# Minibinder changes against an excisionase-family DNA-binding protein

The target is an excisionase-family DNA binding domain-containing protein from Hyphomicrobiales.

Target sequence: MSEVVGSAAGGEKAAYTIPEFGADHGIGRSLVYEEIASGRLKCRKVGRRTIILAKDAAAWRDALPEGRAA

Starting minibinder, 94 residues: SAFLEFLANELMVMIDDLAREASSPEKILLVLRLRKRLRRLFKRIINGDITKRIKRAFRRLADYTTRVIRRNRIPNADDFIESPNFMVRYLERQ

Folding the sequences together gives this model.
């Protein structure tokens, strides 16, 4: 019988709401909206609800610029 | 613009959620009155009426909405407050 490690198997949601995306990525909702406005973060609609698919979240993370030393 | 319509829809969905989370009929009515006023301003903004007067009216309504939510201890106030504030800043850039 396969065992699924809970934290690893549940490590990423299939989709995020905008508040969830912000909380889980350590950014405020305003910055999430800025990323959507710029097109850097892709979102989808389910009826009136807006979601961010796991694949779009991963693409966003992969495209983040490198932090600069002060 | 398409992004302004997106933002307006986001705000309307959140205020509908706040009405469902309000703990009393009195608080539900307050939220629904705010919803109606916000919807009227959004119609003008989406139709391209982005004058200084309309931007100020939206800012005052957003600030008033924030105070009503906080004064009446409506749940999830922080989530709601951030989105109207972003919308005000975005409109001021337009």
């Amino acid at each position: 019988m396969s065992e699924v490690v809970g934290s690893a198997a549940g490590g990423e949601k299939a989709a995020y709401t905008i508040p969830e995306f912000g909380a889980d990525h350590g950014i405020g909702r305003s910055l999430v909206y800025e990323e959507i406005a710029s097109g850097r973060l892709k979102c989808r609609k389910v009826g009136r609800r807006t979601i961010i698919l796991a694949k779009d979240a991963a693409a966003w993370r992969d495209a983040l610029p490198e932090g600069r030393a002060a | 613009s398409a992004f302004l319509e997106f933002l307006a829809n986001e705000l309307m969905v959140m205020i509908d959620d706040l009405a469902r989370e309000a703990s009393s009929p009195e608080k539900i009515l307050l939220v629904l009155r705010l919803r109606k006023r916000l919807r009227r301003l959004f119609k003008r903004i989406i139709n391209g009426d982005i004058t200084k007067r309309i931007k100020r009216a939206f800012r005052r309504l957003a600030d008033y909405t924030t105070r009503v939510i906080r004064r009446n201890r409506i749940p999830n106030a922080d989530d709601f407050i951030e989105s109207p504030n972003f919308m005000v800043r975005y409109l001021e850039r337009q």

Every structure and every effect on binding described here is computed, and none is measured.

## F3I/F86V

In our computational screen, F3I/F86V is predicted to weaken binding. In the starting design, F3 on binder helix 1 rests against target I36 and A37, while F86 on helix 4 covers target S30, Y33 and E34. The variant yields no reliable complex. Smaller, branched side chains may cover these helical surfaces less well than flat rings do. The starting sequence remains the working design.

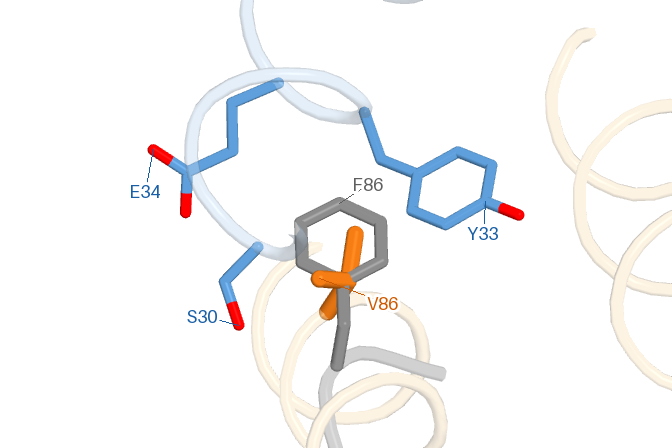
F86V beside target S30, Y33 and E34, with the old side chain gray, the new one orange and target residues blue. Throughout, dashed lines are the polar contacts of just the one model drawn; the text counts only contacts that most of the models share.

## D79N/E82R/F86L/R89Y

The predicted verdict on D79N/E82R/F86L/R89Y is destabilizing for binding. All lie on helix 4, where D79 and E82 form hydrogen bonds involving backbone atoms with target R29, and R89 bonds to target S30. The changes remove negative charge near R29, put an arginine beside it and take away the F86 ring. Any of these could explain why the binder's placement becomes uncertain.

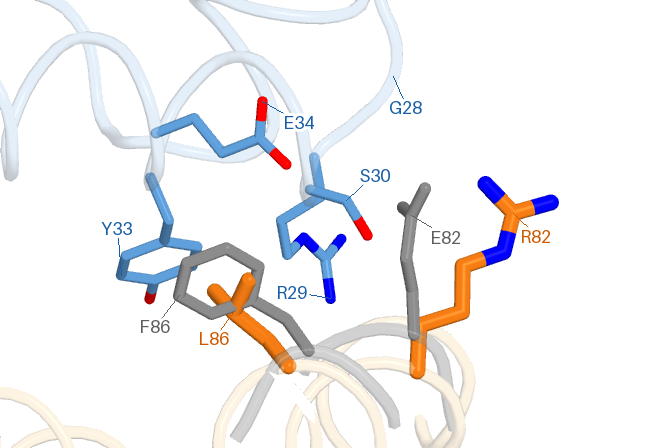
F86L and E82R with target R29, S30, Y33 and E34.

## E10D/D79E/F86N/R93H

On a quick computational pass, E10D/D79E/F86N/R93H seems to hurt binding badly. In the working design, E10 on helix 1 forms a salt bridge with target K45 and a hydrogen bond with T50, and R93 on helix 4 pairs with target E34. No dependable pose remains. Aspartate keeps the charge at position 10 but shortens its reach, histidine is mostly uncharged, and asparagine offers little of the packing surface of F86.

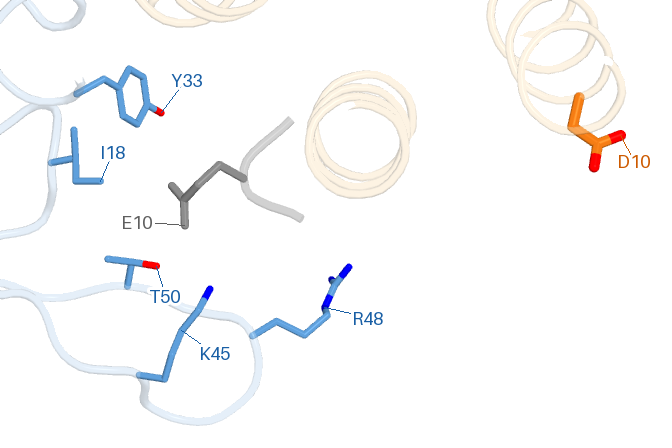
E10D, laid onto the earlier design's pose, near target Y33, K45 and T50.

## A57E/R71E

Against the target, A57E/R71E is a predicted improvement on the working design. Both positions are on helix 3, and neither touches the target steadily before or after. Elsewhere, binder E82 gains packing and a hydrogen bond with target S30. A more negative binder may suit a site rich in arginine and lysine, though direct contacts at the changed positions cannot explain the gain. Both changes are carried forward.

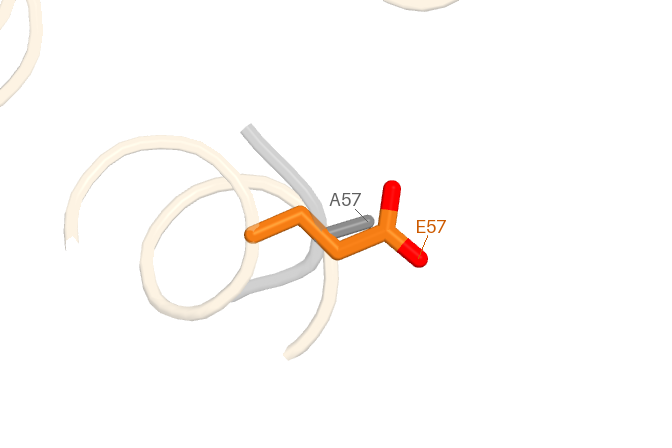
A57E, with no target residue close enough to be drawn.

## I54V/S83T

Carrying I54V/S83T, the binder is predicted to be stronger than the working design. Position 54, on helix 3, stays out of the interface. On helix 4, S83 only grazes target R29 and Y33 in the working design, whereas T83 packs against Y33 and hydrogen-bonds to it. Threonine's combination of hydroxyl and methyl groups plausibly suits a tyrosine, but its effect is not separated from that of I54V. Both changes are kept.

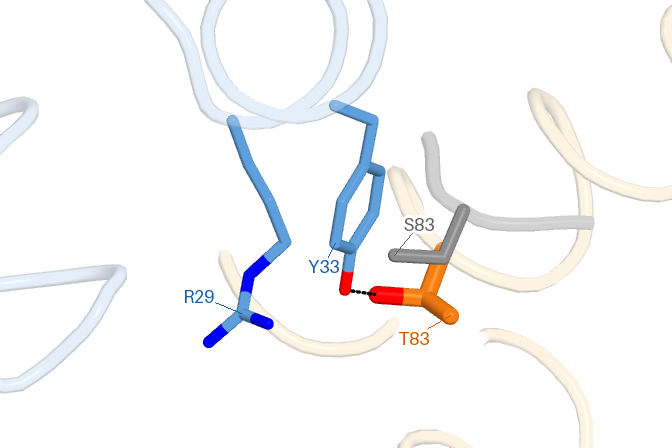
S83T beside target R29 and Y33.

## F6I/E10N/D17L/E82D

Predicted affinity after F6I/E10N/D17L/E82D stands far below that of the working design. F6, on helix 1, normally nestles among target Y33, I36, C43, K45 and T50. The variant shrinks this side chain, removes the acids that pair with target K45 (E10) and R49 (D17), and shortens E82. With packing and charge pairing disturbed together, the model cannot settle on a complex.

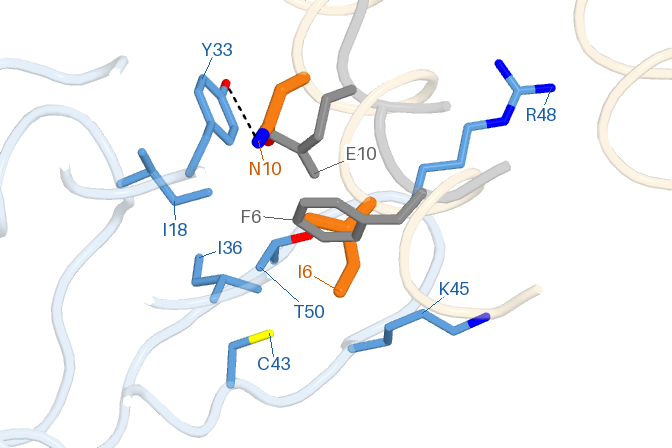
F6I and E10N among target Y33, I36, C43, K45 and T50.

## M14L/T83S

The screen predicts that M14L/T83S weakens binding. On helix 1, leucine lies against target R29 as methionine does, and S83 retains the packing and hydrogen bond that T83 makes with target Y33. The losses appear elsewhere: binder F3 leaves Y33, and D79 loses a salt bridge with R29. A small shift in how the helices sit may be responsible. The working design keeps M14 and T83.

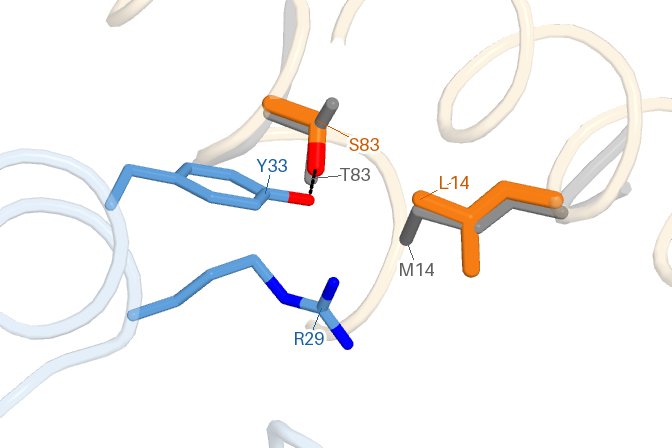
T83S and M14L with target R29 and Y33.

## A22L/T83S

For A22L/T83S, the computed verdict is strongly destabilizing for binding. Position 22 lies in a binder loop and has no lasting target contact as either residue. S83 still leans on target Y33 but lacks the hydrogen bond. That loss alone seems small for so large a drop, and an effect of leucine on the loop is possible but untested.

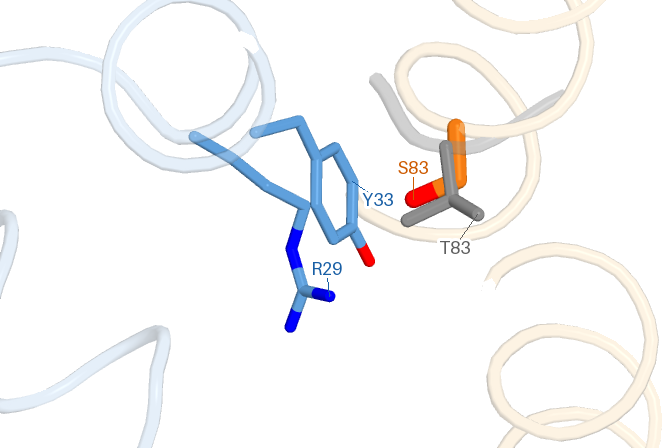
T83S next to target R29 and Y33.

## F6Y/E82N

A quick look at the prediction suggests that F6Y/E82N hurts binding greatly. The variant has no trustworthy pose. Tyrosine adds a hydroxyl where F6 fits between target Y33, I36 and the strand residues K45 and T50, a space that may lack room for it. Asparagine is shorter than E82 and uncharged, so it may also fail to reach the target backbone around R29 and S30.

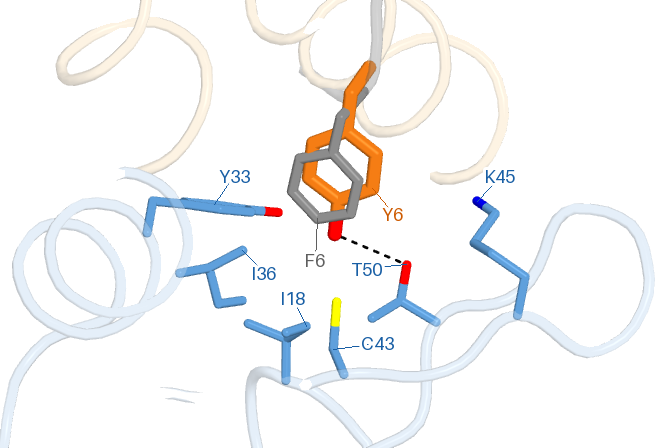
F6Y surrounded by target Y33, I36, C43, K45 and T50.

## F6A/L7F/V13I/D16I

F6A/L7F/V13I/D16I is modelled as a large regression from the working design. All are on helix 1. Alanine removes the F6 ring, while larger side chains replace L7, which touches target Y33, and V13, which touches target R48 and R49. Isoleucine cannot make the salt bridge between D16 and R48. No convincing complex forms, so the added hydrophobic bulk does not appear to compensate.

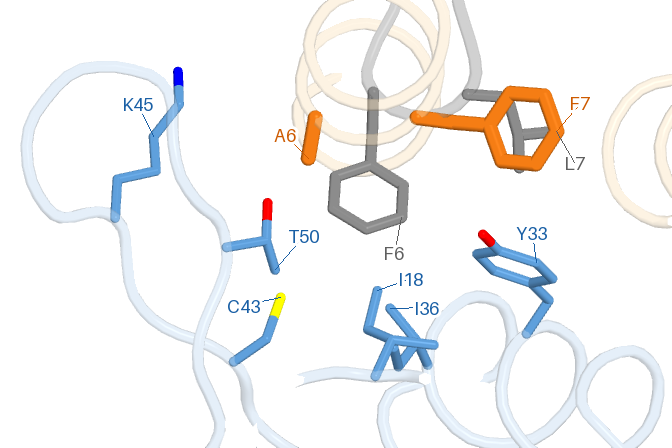
F6A and L7F with target Y33, I36, C43, K45 and T50.

## M14L/R37Q/T83S/P84M

With M14L/R37Q/T83S/P84M, the binder is expected to be stronger than the working design. L14 now only brushes target R29 and Y33, S83 preserves the packing and hydrogen bond with Y33, and binder D79 gains packing against R29. Positions 37 (helix 2) and 84 (helix 4) make no steady target contact before or after.

Because M14L/T83S alone is predicted to weaken the same parent, the difference lies with R37Q, P84M or both. Removing a proline may regularize helix 4, and removing an arginine may reduce repulsion from the basic site. All four changes enter the working design.

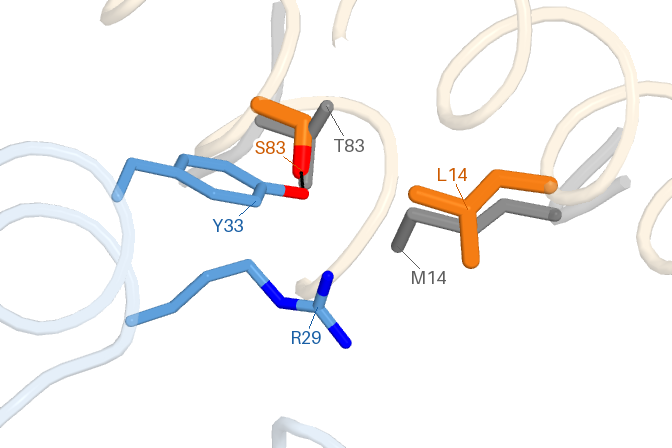
T83S and M14L alongside target R29 and Y33.

## F6Y/L7P

After F6Y/L7P, computed affinity falls well below that of the working design. The model finds no credible placement. Besides adding a hydroxyl to the F6 ring, the variant replaces L7, a partner of target Y33, with proline. Proline has no backbone amide hydrogen and could distort helix 1 just where it meets the target.

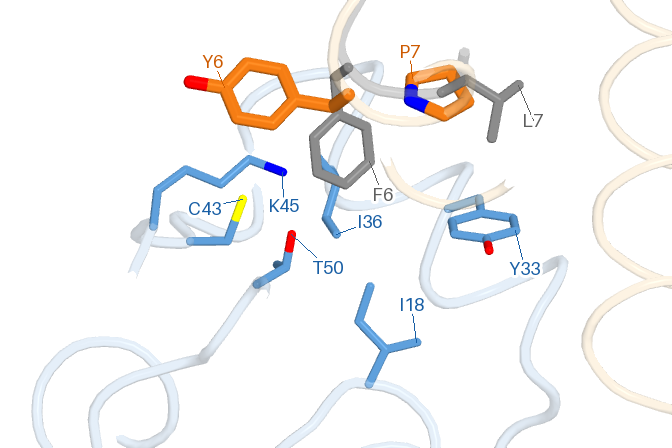
F6Y and L7P, laid onto the earlier design's pose, near target Y33, I36, K45 and T50.

## E82Y/R93Y

In the screen, E82Y/R93Y is predicted to weaken binding sharply. Y82 still packs against target R29 but loses the hydrogen bonds from E82 to target S30, including its backbone. Y93 gives up the salt bridge with target E34 and finds no other partner. Binder S83 gains a hydrogen bond to R29, which appears insufficient. Charged side chains seem to suit these polar partners better than rings do.

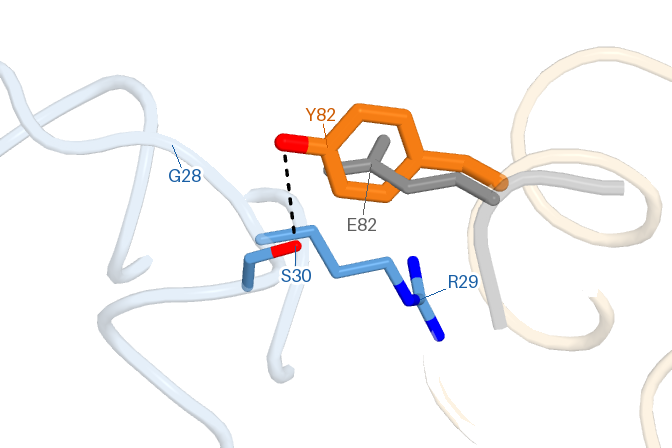
E82Y by target G28, R29 and S30.

## M12H/F86H

The modelled verdict on M12H/F86H is destabilizing for binding. M12, on helix 1, has a backbone hydrogen bond with target R48, which H12 scarcely reaches. H86 keeps the packing against target S30, Y33 and E34 and adds a hydrogen bond to S30, while binder S83 gains one to target R29. However, binder F6 loses target C43, and E82 loses the S30 backbone. New hydrogen bonds need not mean a better overall fit.

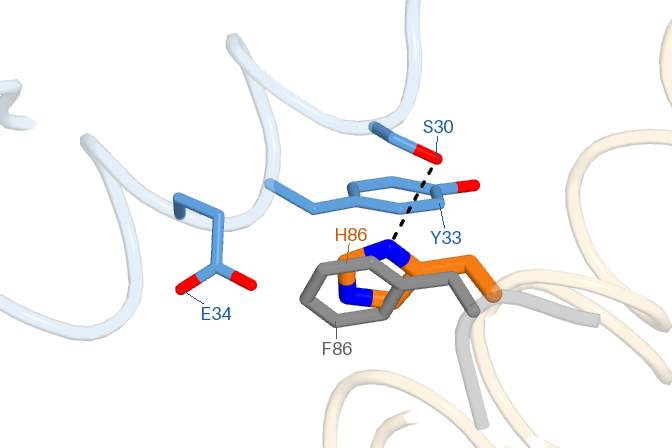
F86H against target S30, Y33 and E34.

## L7Y/R89T

At first computational pass, L7Y/R89T seems to hurt binding severely. Y7 packs against target Y33 as leucine does, and binder E10 gains a hydrogen bond to Y33, but F3 loses its contact with that ring. T89 no longer reaches target S30, and binder E82 loses its hydrogen bonds there too. Crowding near Y33, weaker attachment at S30, or both could account for the decline.

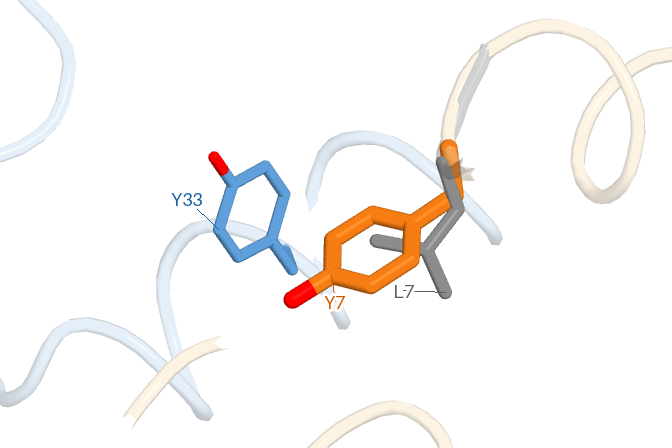
L7Y beside target Y33.

## F3I/D17R

F3I/D17R ranks as a predicted regression from the working design. F3 spans target Y33, I36 and A37, whereas I3 touches only A37. Reversing the charge at position 17 removes the salt bridge with target R49. Helix 1 also seems to shift: E10 trades target K45 for R29, V13 leaves R49, and F6 picks up target I18. Both the smaller side chain and the like charge are plausible causes.

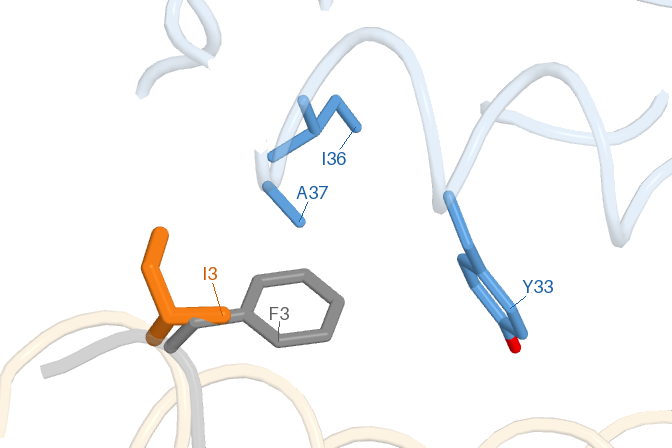
F3I with target Y33, I36 and A37.

## F6M/V13S/L14R/E82D

Carrying F6M/V13S/L14R/E82D, the binder is predicted to be much weaker than the working design. M6 touches target I18, I36 and T50 but misses Y33, C43 and K45. S13 and R14 have no steady target contact, and D82 hardly reaches target S30. Binder E10 loses K45 and T50, and D16 loses target R48. A new salt bridge between binder E5 and K45 does not appear to offset this broad loosening.

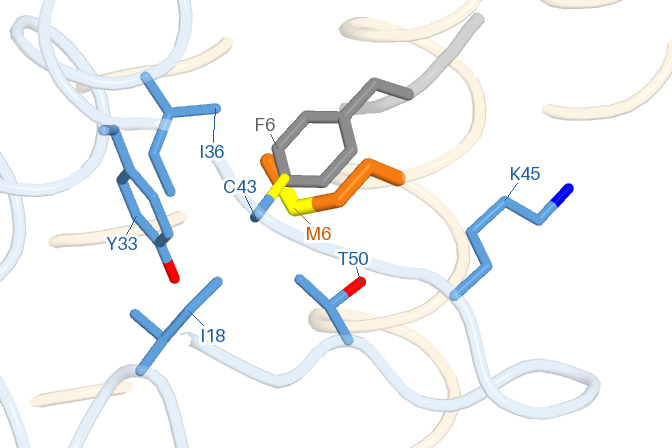
F6M among target I18, Y33, I36, C43, K45 and T50.

## E82H/F86M

Modelled affinity after E82H/F86M stands far below that of the working design. No reliable pose is found. Histidine removes the carboxylate beside target R29 and S30, and flexible methionine replaces the flat ring over target Y33. Helix 4 may lose polar and nonpolar support together.

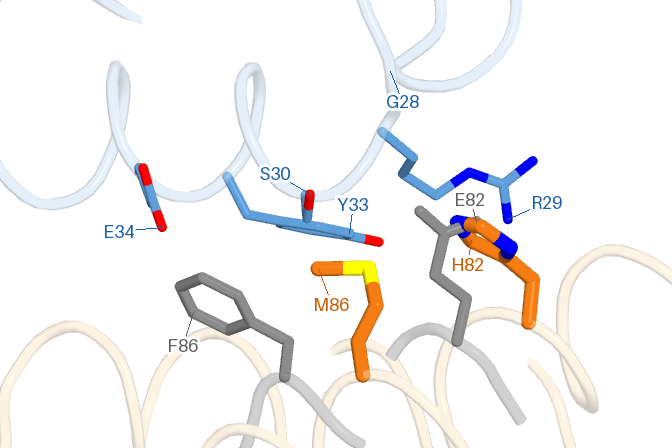
F86M and E82H near target R29, S30, Y33 and E34.

## The resulting design and what the target favors

The best design carries M14L/R37Q/I54V/A57E/R71E/P84M, with position 83 back at serine. It is predicted to bind far better than the start, with a confidently modelled interface.

Final sequence: SAFLEFLANELMVLIDDLAREASSPEKILLVLRLRKQLRRLFKRIINGDITKRVKREFRRLADYTTRVIRENRIPNADDFIESMNFMVRYLERQ

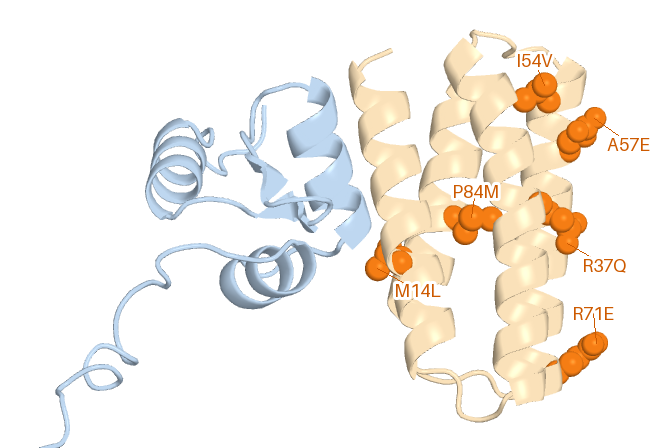
The whole final complex, with the target pale blue, the binder pale orange and side chains that differ from the start as orange spheres.

The predictions favor an interface carried by binder helices 1 and 4, with nonpolar packing around target Y33. They favor phenylalanine at binder positions 3, 6 and 86, leucine at 7, and serine or threonine at 83. V13 adds packing against target R48 and R49.

Around this core, they favor complementary charges with enough reach. Binder E10, D16, D17 and D79 pair with target K45, R48, R49 and R29, respectively. Binder E82 and R89 hydrogen-bond to target S30, and R93 pairs with target E34.

The predictions argue against replacing the phenylalanines, shortening E10 or E82, neutralizing or reversing the interface charges, or placing proline within helix 1. Every variant altering F6, E82 or F86 is predicted to bind less well, although each carries other changes, so individual requirements remain inferences. The computed gains come from variants that preserve these contacts and include changes away from the interface, lowering the net charge overall and removing a helical proline.